Substitutions in a nanobody against a MogA/MoaB family protein

Target, a MogA/MoaB family molybdenum cofactor biosynthesis protein from Bacillaceae: MWKVVVITVSNSVFQRKKPADTAVQIISCLHDCLNLHDGLKDSTISQDCVPDEIETIRETLIQWIDRERADLIITTGGTGLSRDDVTPEATRQVIDRFIPGMAEEMRRMALQTSRRAMLTRGLAGTRGNSLIINLPGSPESALTCLHAIHDQLLHALQVLQEDREQLAKEHKEIW

Starting nanobody (VHH): QVQLVESGGGLVQPGRSLRLSCAASGYFIKVYSMAWYRQAPGKQRELVASIFFWGKTYYADSVKGRFTISRDNGKNTVYLQMNSLKPEDTAVYYCNVIVLDYWGQGTQVTVSS

The target site combines a helical patch at Phe14 to Arg16, a strand from Gln47 to Val50, and a helical face from Thr56 to Glu68. Initially, the nanobody's CDR2 covers that face and reaches target Phe14, CDR1 and CDR3 meet the strand, and framework residues join CDR3 around target Arg16.

All structures and binding effects described here come from computational prediction, not laboratory measurement. Numbering is sequential along each chain rather than by an antibody scheme, and residues belong to the nanobody unless assigned to the target. Each step is compared with the template, the best design up to that point.

Step 1. Trp54Met gives a much poorer predicted binder. In CDR2, Trp54 lies against target Glu59, Thr60 and Gln63, whereas the methionine variant cannot be placed reliably. A thin, flexible chain probably covers this helical surface less well than a broad ring.

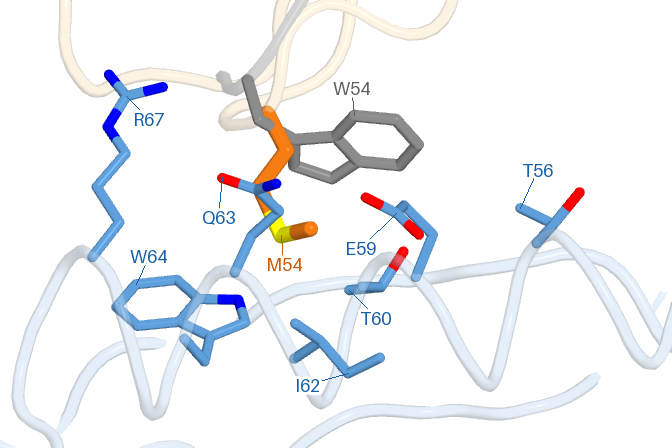
Trp54Met overlaid on the earlier pose near target Glu59, Thr60 and Gln63, with the old side chain gray, the new one orange and target residues blue. Dashes in these pictures mark polar contacts in a single prediction; the text follows the consensus of the predictions, so the two can differ.

Step 2. Ser50Asn+Val99Phe outperforms in silico and becomes the template. In CDR2, Asn50 rests against target Phe14, which serine only grazed. In CDR3, Val99 contacted target Gln47, Asp48 and Cys49, while Phe99 merely brushes the first of these. Lys56 exchanges its hydrogen bond to target Thr56 for a salt bridge with target Glu59, and Tyr37 shifts its hydrogen bond from target Arg16 to the target Phe14 backbone. Closer packing around that phenylalanine may help, but neither substitution is tested alone.

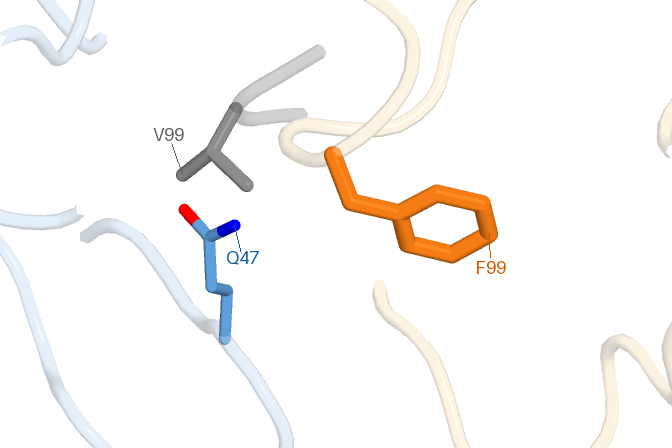
Val99Phe beside target Gln47, with the old binder laid onto the new pose.

Step 3. Ser33Thr+Val97Phe is predicted to be damaging. Thr33 in CDR1 keeps serine's hydrogen bond to target Asp48, and Phe97 in CDR3 makes a backbone hydrogen bond to target Arg16, which valine scarcely reached. However, the Lys56 salt bridge and the Tyr37 bond to the target Phe14 backbone disappear, suggesting that the added bulk unsettles neighboring contacts.

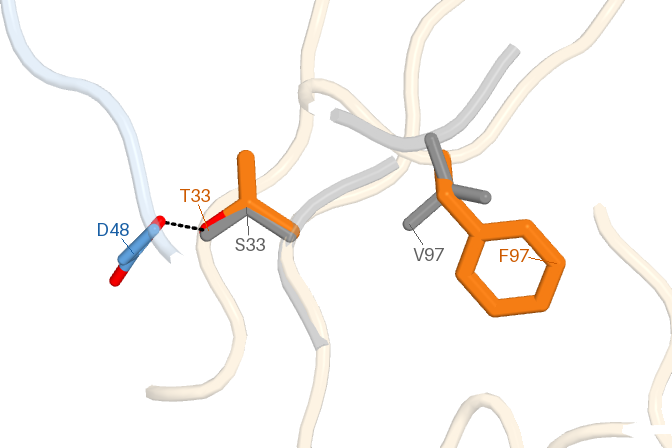
Ser33Thr+Val97Phe, shown with target Asp48.

Step 4. Trp54Tyr is a better predicted binder and is carried forward. Tyrosine preserves the packing on target Glu59, Thr60 and Gln63 and adds a hydrogen bond to target Thr60, while Lys56 regains its bond to target Thr56. A ring bearing a hydroxyl appears well suited to this polar helical face.

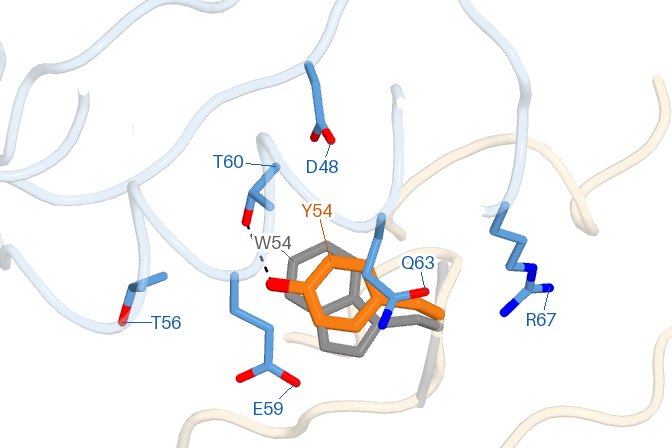
Trp54Tyr among target Thr56, Glu59, Thr60 and Gln63.

Step 5. Leu100Ala underperforms in silico. Either residue at this CDR3 position hydrogen-bonds to target Arg16 through its backbone. Nearby contacts are reshuffled: Ile98 leaves target Gln47 and gains target Phe14, and Leu47 loses target Gln15. These exchanges do not clearly explain the decline.

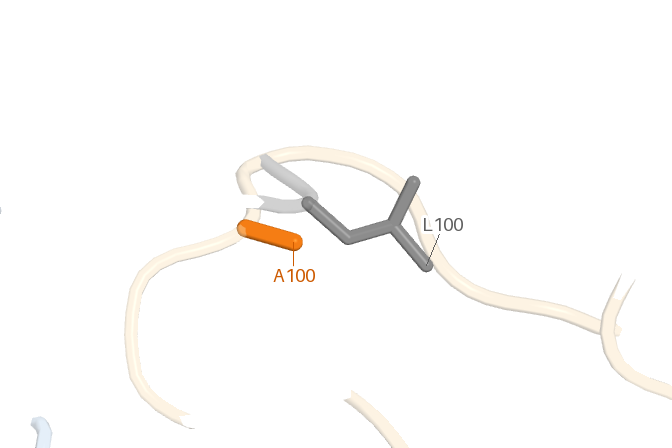
Leu100Ala, with no target residue near enough to be drawn.

Step 6. Tyr54Arg+Tyr58Gln is predicted to be severely damaging, and no dependable complex emerges. CDR2 loses two rings at once, one from the target helix around Thr60 and one from target Phe14. Flexible polar chains probably replace their flat surfaces poorly, although the share of each is unknown.

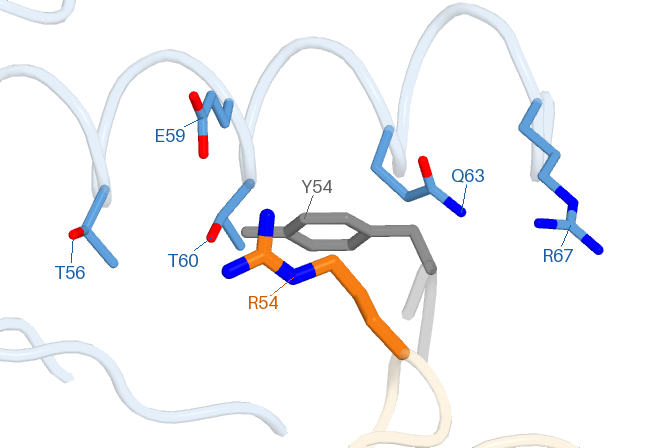
Tyr54Arg near target Glu59, Thr60 and Gln63.

Step 7. Lys30Glu+Ile98Val is predicted to be strongly advantageous and supplies the next template. Position 30 in CDR1 has no persistent target contact before or after. In CDR3, the smaller Val98 gives up target Ala20 but stays on target Gln47, Asp48 and Cys49. Leu47 gains a backbone-to-backbone hydrogen bond with target Gln15, Tyr37 reaches target Lys17, and Tyr58 reaches target Glu53, while Leu100 and Trp103 lose contacts with target Arg16. Valine may let the framework settle more closely, but an effect of the charge reversal cannot be excluded.

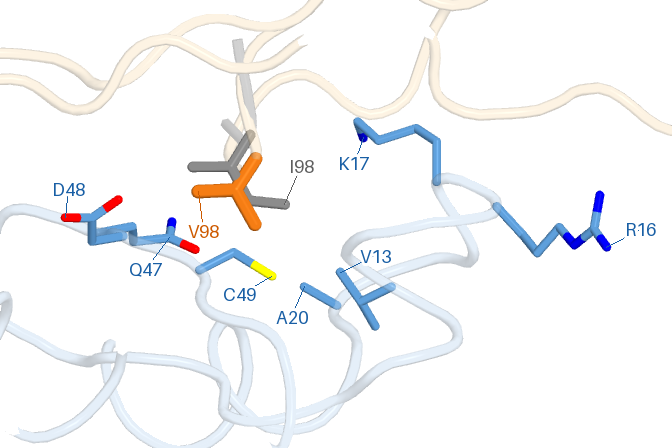
Ile98Val among target Ala20, Gln47, Asp48 and Cys49.

Step 8. Ser33Asn+Phe52Leu underperforms markedly in silico. Asn33 retains the bond to target Asp48 and adds one to the target Cys49 backbone. In CDR2, Phe52 spanned target Phe14, Val50 and Thr56, but leucine reaches only the first. The pose shifts, and Tyr37 and Leu47 lose their hydrogen bonds to the target backbone. The extra polar contact apparently cannot offset these losses.

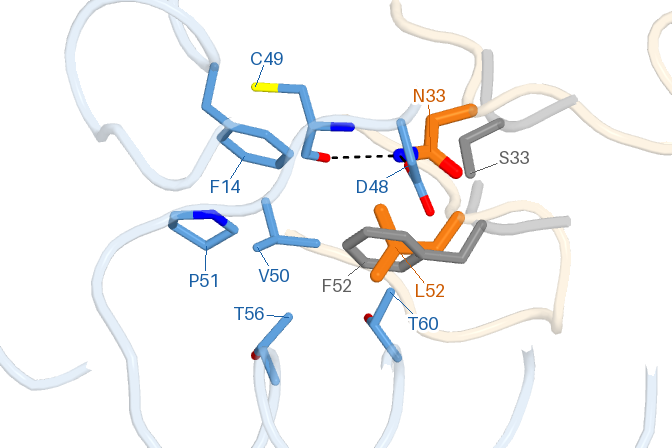
Phe52Leu and Ser33Asn near target Phe14, Asp48, Cys49 and Val50.

Step 9. Phe52Arg yields a far poorer predicted binder. Arginine forms a salt bridge with target Asp48 and a hydrogen bond to the target Cys49 backbone, but abandons the packing on target Phe14, Val50 and Thr56. Tyr58 also moves from target Glu53 to target Thr56. This single substitution suggests that covering the largely nonpolar patch matters more than pairing with the adjacent charge.

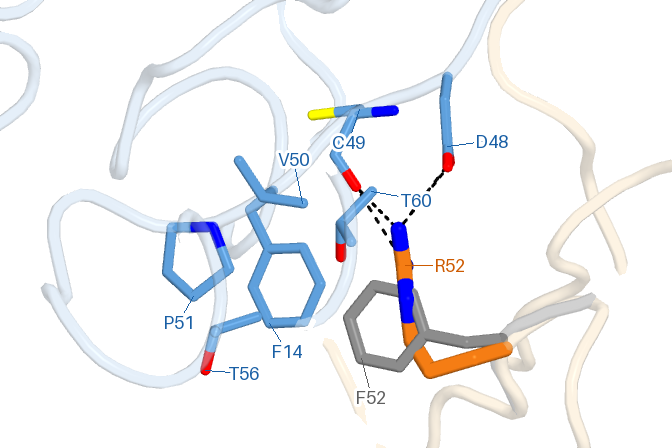
Phe52Arg near target Phe14, Asp48, Cys49, Val50 and Thr56.

Step 10. With Phe53Met+Val98Tyr, the predicted damage is large, and the binding mode becomes uncertain. Phe53 in CDR2 had rested on target Gln63, Trp64 and Glu68. Methionine removes an aromatic partner for that tryptophan, while Tyr98 may be too bulky beside the target strand. Either could be responsible.

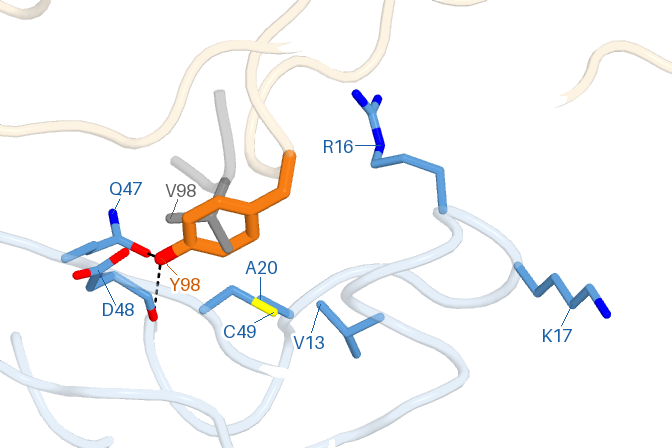
Val98Tyr near target Lys17, Gln47, Asp48 and Cys49.

Step 11. Tyr54Lys+Val98Trp falls far below the template in silico, with no reliable docked structure. Lysine lacks the ring that lay against target Glu59, Thr60 and Gln63, and tryptophan may crowd the strand where valine fitted. The prospect of pairing with target Glu59 does not rescue the combination.

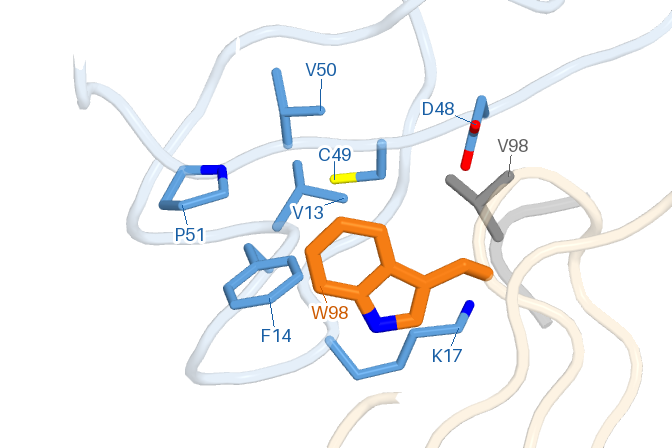
Val98Trp overlaid on the earlier pose, near target Phe14, Lys17, Asp48 and Cys49.

Step 12. Ser33Arg+Phe53Tyr is a substantially poorer predicted binder whose placement is unresolved. Arginine could complement target Asp48 in charge, but is much longer than the serine that bonded there. Tyr53 introduces a hydroxyl where phenylalanine met target Trp64 and Glu68. Crowding at either position is plausible.

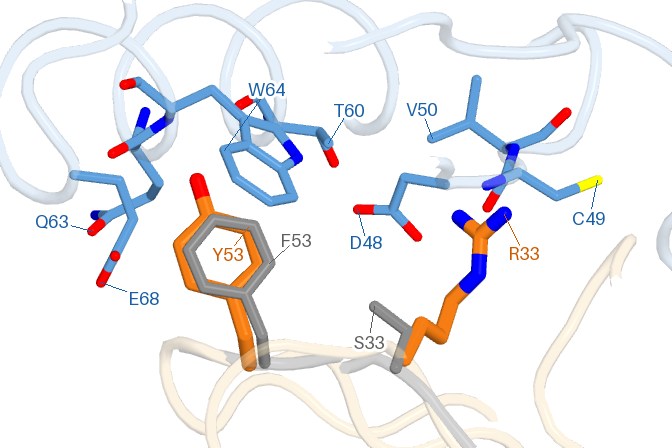
Phe53Tyr and Ser33Arg overlaid on the earlier pose, near target Asp48, Gln63, Trp64 and Glu68.

Step 13. Asn50Arg+Asn96Asp is predicted to be highly damaging. Arg50 stays on target Phe14 and adds a salt bridge with target Asp48 and a bond to the target Cys49 backbone. Asp96 in CDR3 keeps asparagine's contact with target Lys17 and now forms a salt bridge with it. Meanwhile, Val98 loses target Gln47 and Cys49, and Tyr58 no longer packs on target Glu53. The new ion pairs may not repay the lost packing and the cost of removing water from charged groups.

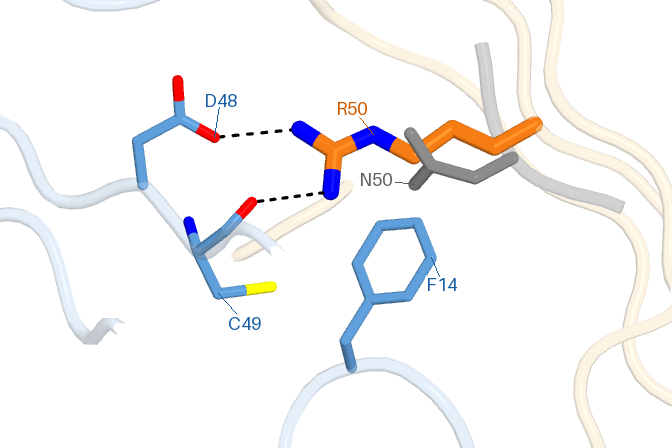
Asn50Arg beside target Phe14, Asp48 and Cys49.

Step 14. Tyr54His underperforms by a wide margin in silico and leaves no trustworthy pose. Histidine is aromatic, but its smaller, more polar ring probably cannot reproduce tyrosine's coverage of target Glu59, Thr60 and Gln63. This agrees with step 1 in pointing to a need for a large ring.

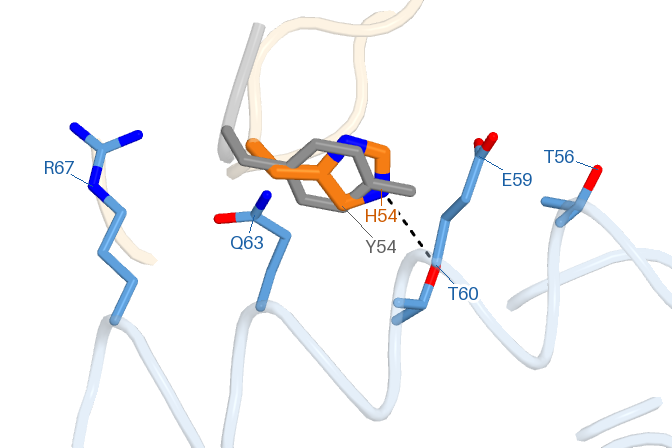
Tyr54His near target Glu59, Thr60 and Gln63.

Step 15. Phe99Leu+Leu100Val produces a much poorer predicted binder. Leu99 keeps the contact with target Gln47, adds a backbone hydrogen bond to it and reaches target Ser46. Val100, however, lacks leucine's backbone bond to target Lys17, and Val98 loses target Gln47. CDR3 may be seated less favorably, though these modest changes hardly explain so large a drop.

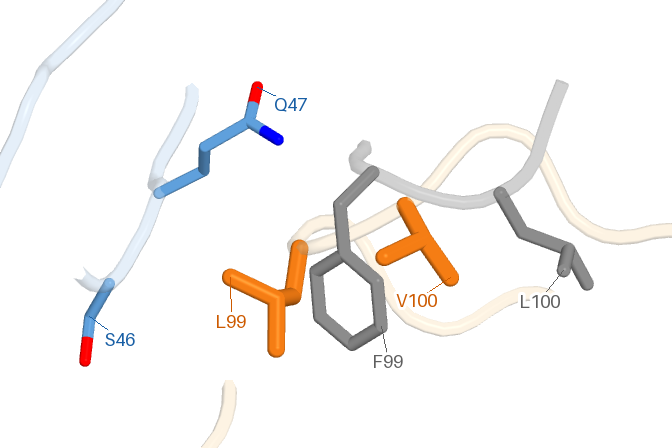
Phe99Leu+Leu100Val, shown with target Ser46 and Gln47.

Step 16. Tyr54Arg+Leu100Gly is predicted to do serious damage, and the model finds no convincing complex. As in step 6, arginine replaces the ring on the target helix. Glycine may also loosen the CDR3 backbone that bonded to target Lys17, but the two effects are not separated.

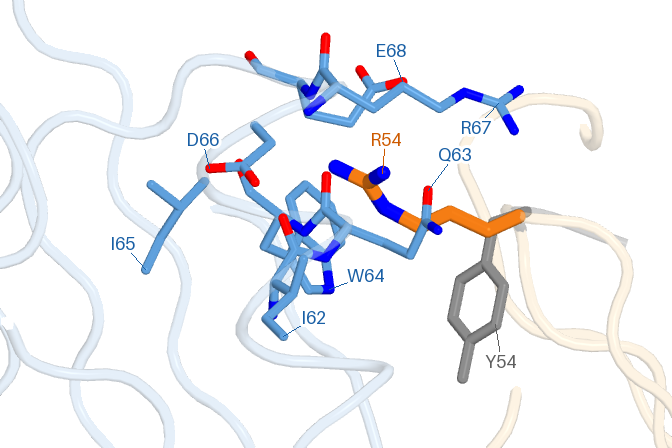
Tyr54Arg overlaid on the earlier pose, near target Gln63, Trp64 and Arg67.

Step 17. Phe53Ala+Leu100Val strongly underperforms in silico, without a well-defined binding mode. Alanine removes nearly all of the side chain that met target Gln63, Trp64 and Glu68. Because Leu100Val also accompanies the decline in step 15, the missing ring cannot be blamed alone.

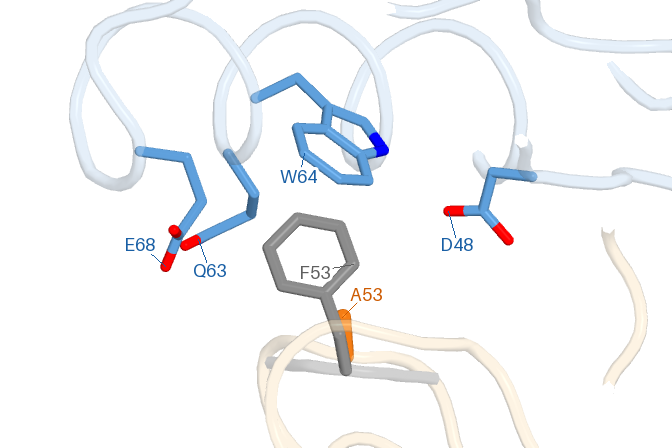
Phe53Ala overlaid on the earlier pose, near target Gln63, Trp64 and Glu68.

Step 18. Tyr54Asn+Val98Ser is a far poorer predicted binder and cannot be positioned with confidence. Both replacements are smaller and more polar, which probably strips packing from the target helix around Thr60 and the target strand around Cys49 together.

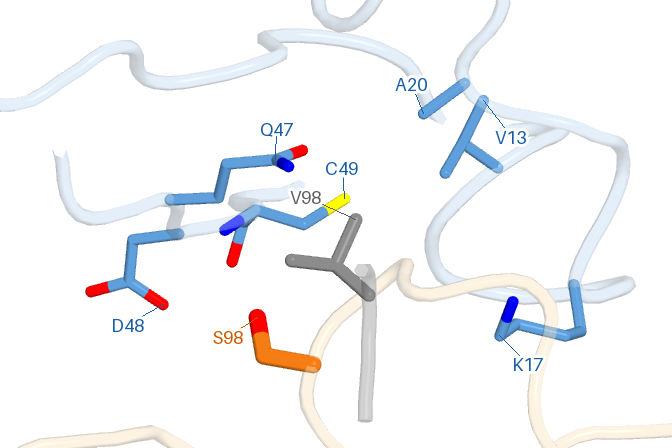
Val98Ser overlaid on the earlier pose, near target Gln47, Asp48 and Cys49.

The best design overall is the template from step 7, carrying Lys30Glu+Ser50Asn+Trp54Tyr+Ile98Val+Val99Phe. It is a far better predicted binder than the starting nanobody, and its interface is modelled with confidence.

Final nanobody: QVQLVESGGGLVQPGRSLRLSCAASGYFIEVYSMAWYRQAPGKQRELVANIFFYGKTYYADSVKGRFTISRDNGKNTVYLQMNSLKPEDTAVYYCNVVFLDYWGQGTQVTVSS

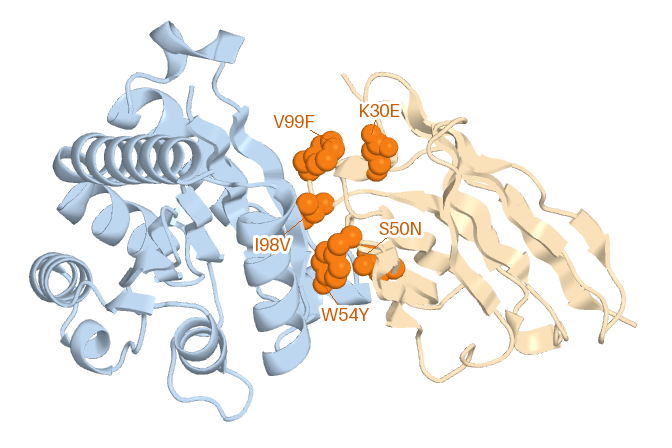
The final complex, with the target pale blue, the nanobody pale orange and side chains that differ from the start as orange spheres.

Against this target, the predictions favor an aromatic CDR2. The clearest preferences are for Phe52 across target Phe14, Val50 and Thr56, and for a large ring at position 54, preferably tyrosine hydrogen-bonded to target Thr60. Phe53 on target Trp64 and Tyr58 on target Phe14, Pro51 and Glu53 extend this surface, although both are replaced only in paired substitutions.

Paired substitutions also suggest keeping a compact, nonpolar Val98 on the target strand with Phe99 beside it, a small Ser33 bonded to target Asp48, and a neutral Asn50 against target Phe14. Leucine is preferred to alanine at position 100. In the favored pose, Tyr37, Arg45 and Leu47 of the framework hydrogen-bond to the target backbone from Phe14 to Arg16, and Lys56 pairs with target Glu59.

The predictions disfavor small or flexible replacements for the CDR2 rings, combinations that put an aromatic residue at position 98, and arginines that gain a salt bridge to target Asp48 at the expense of packing.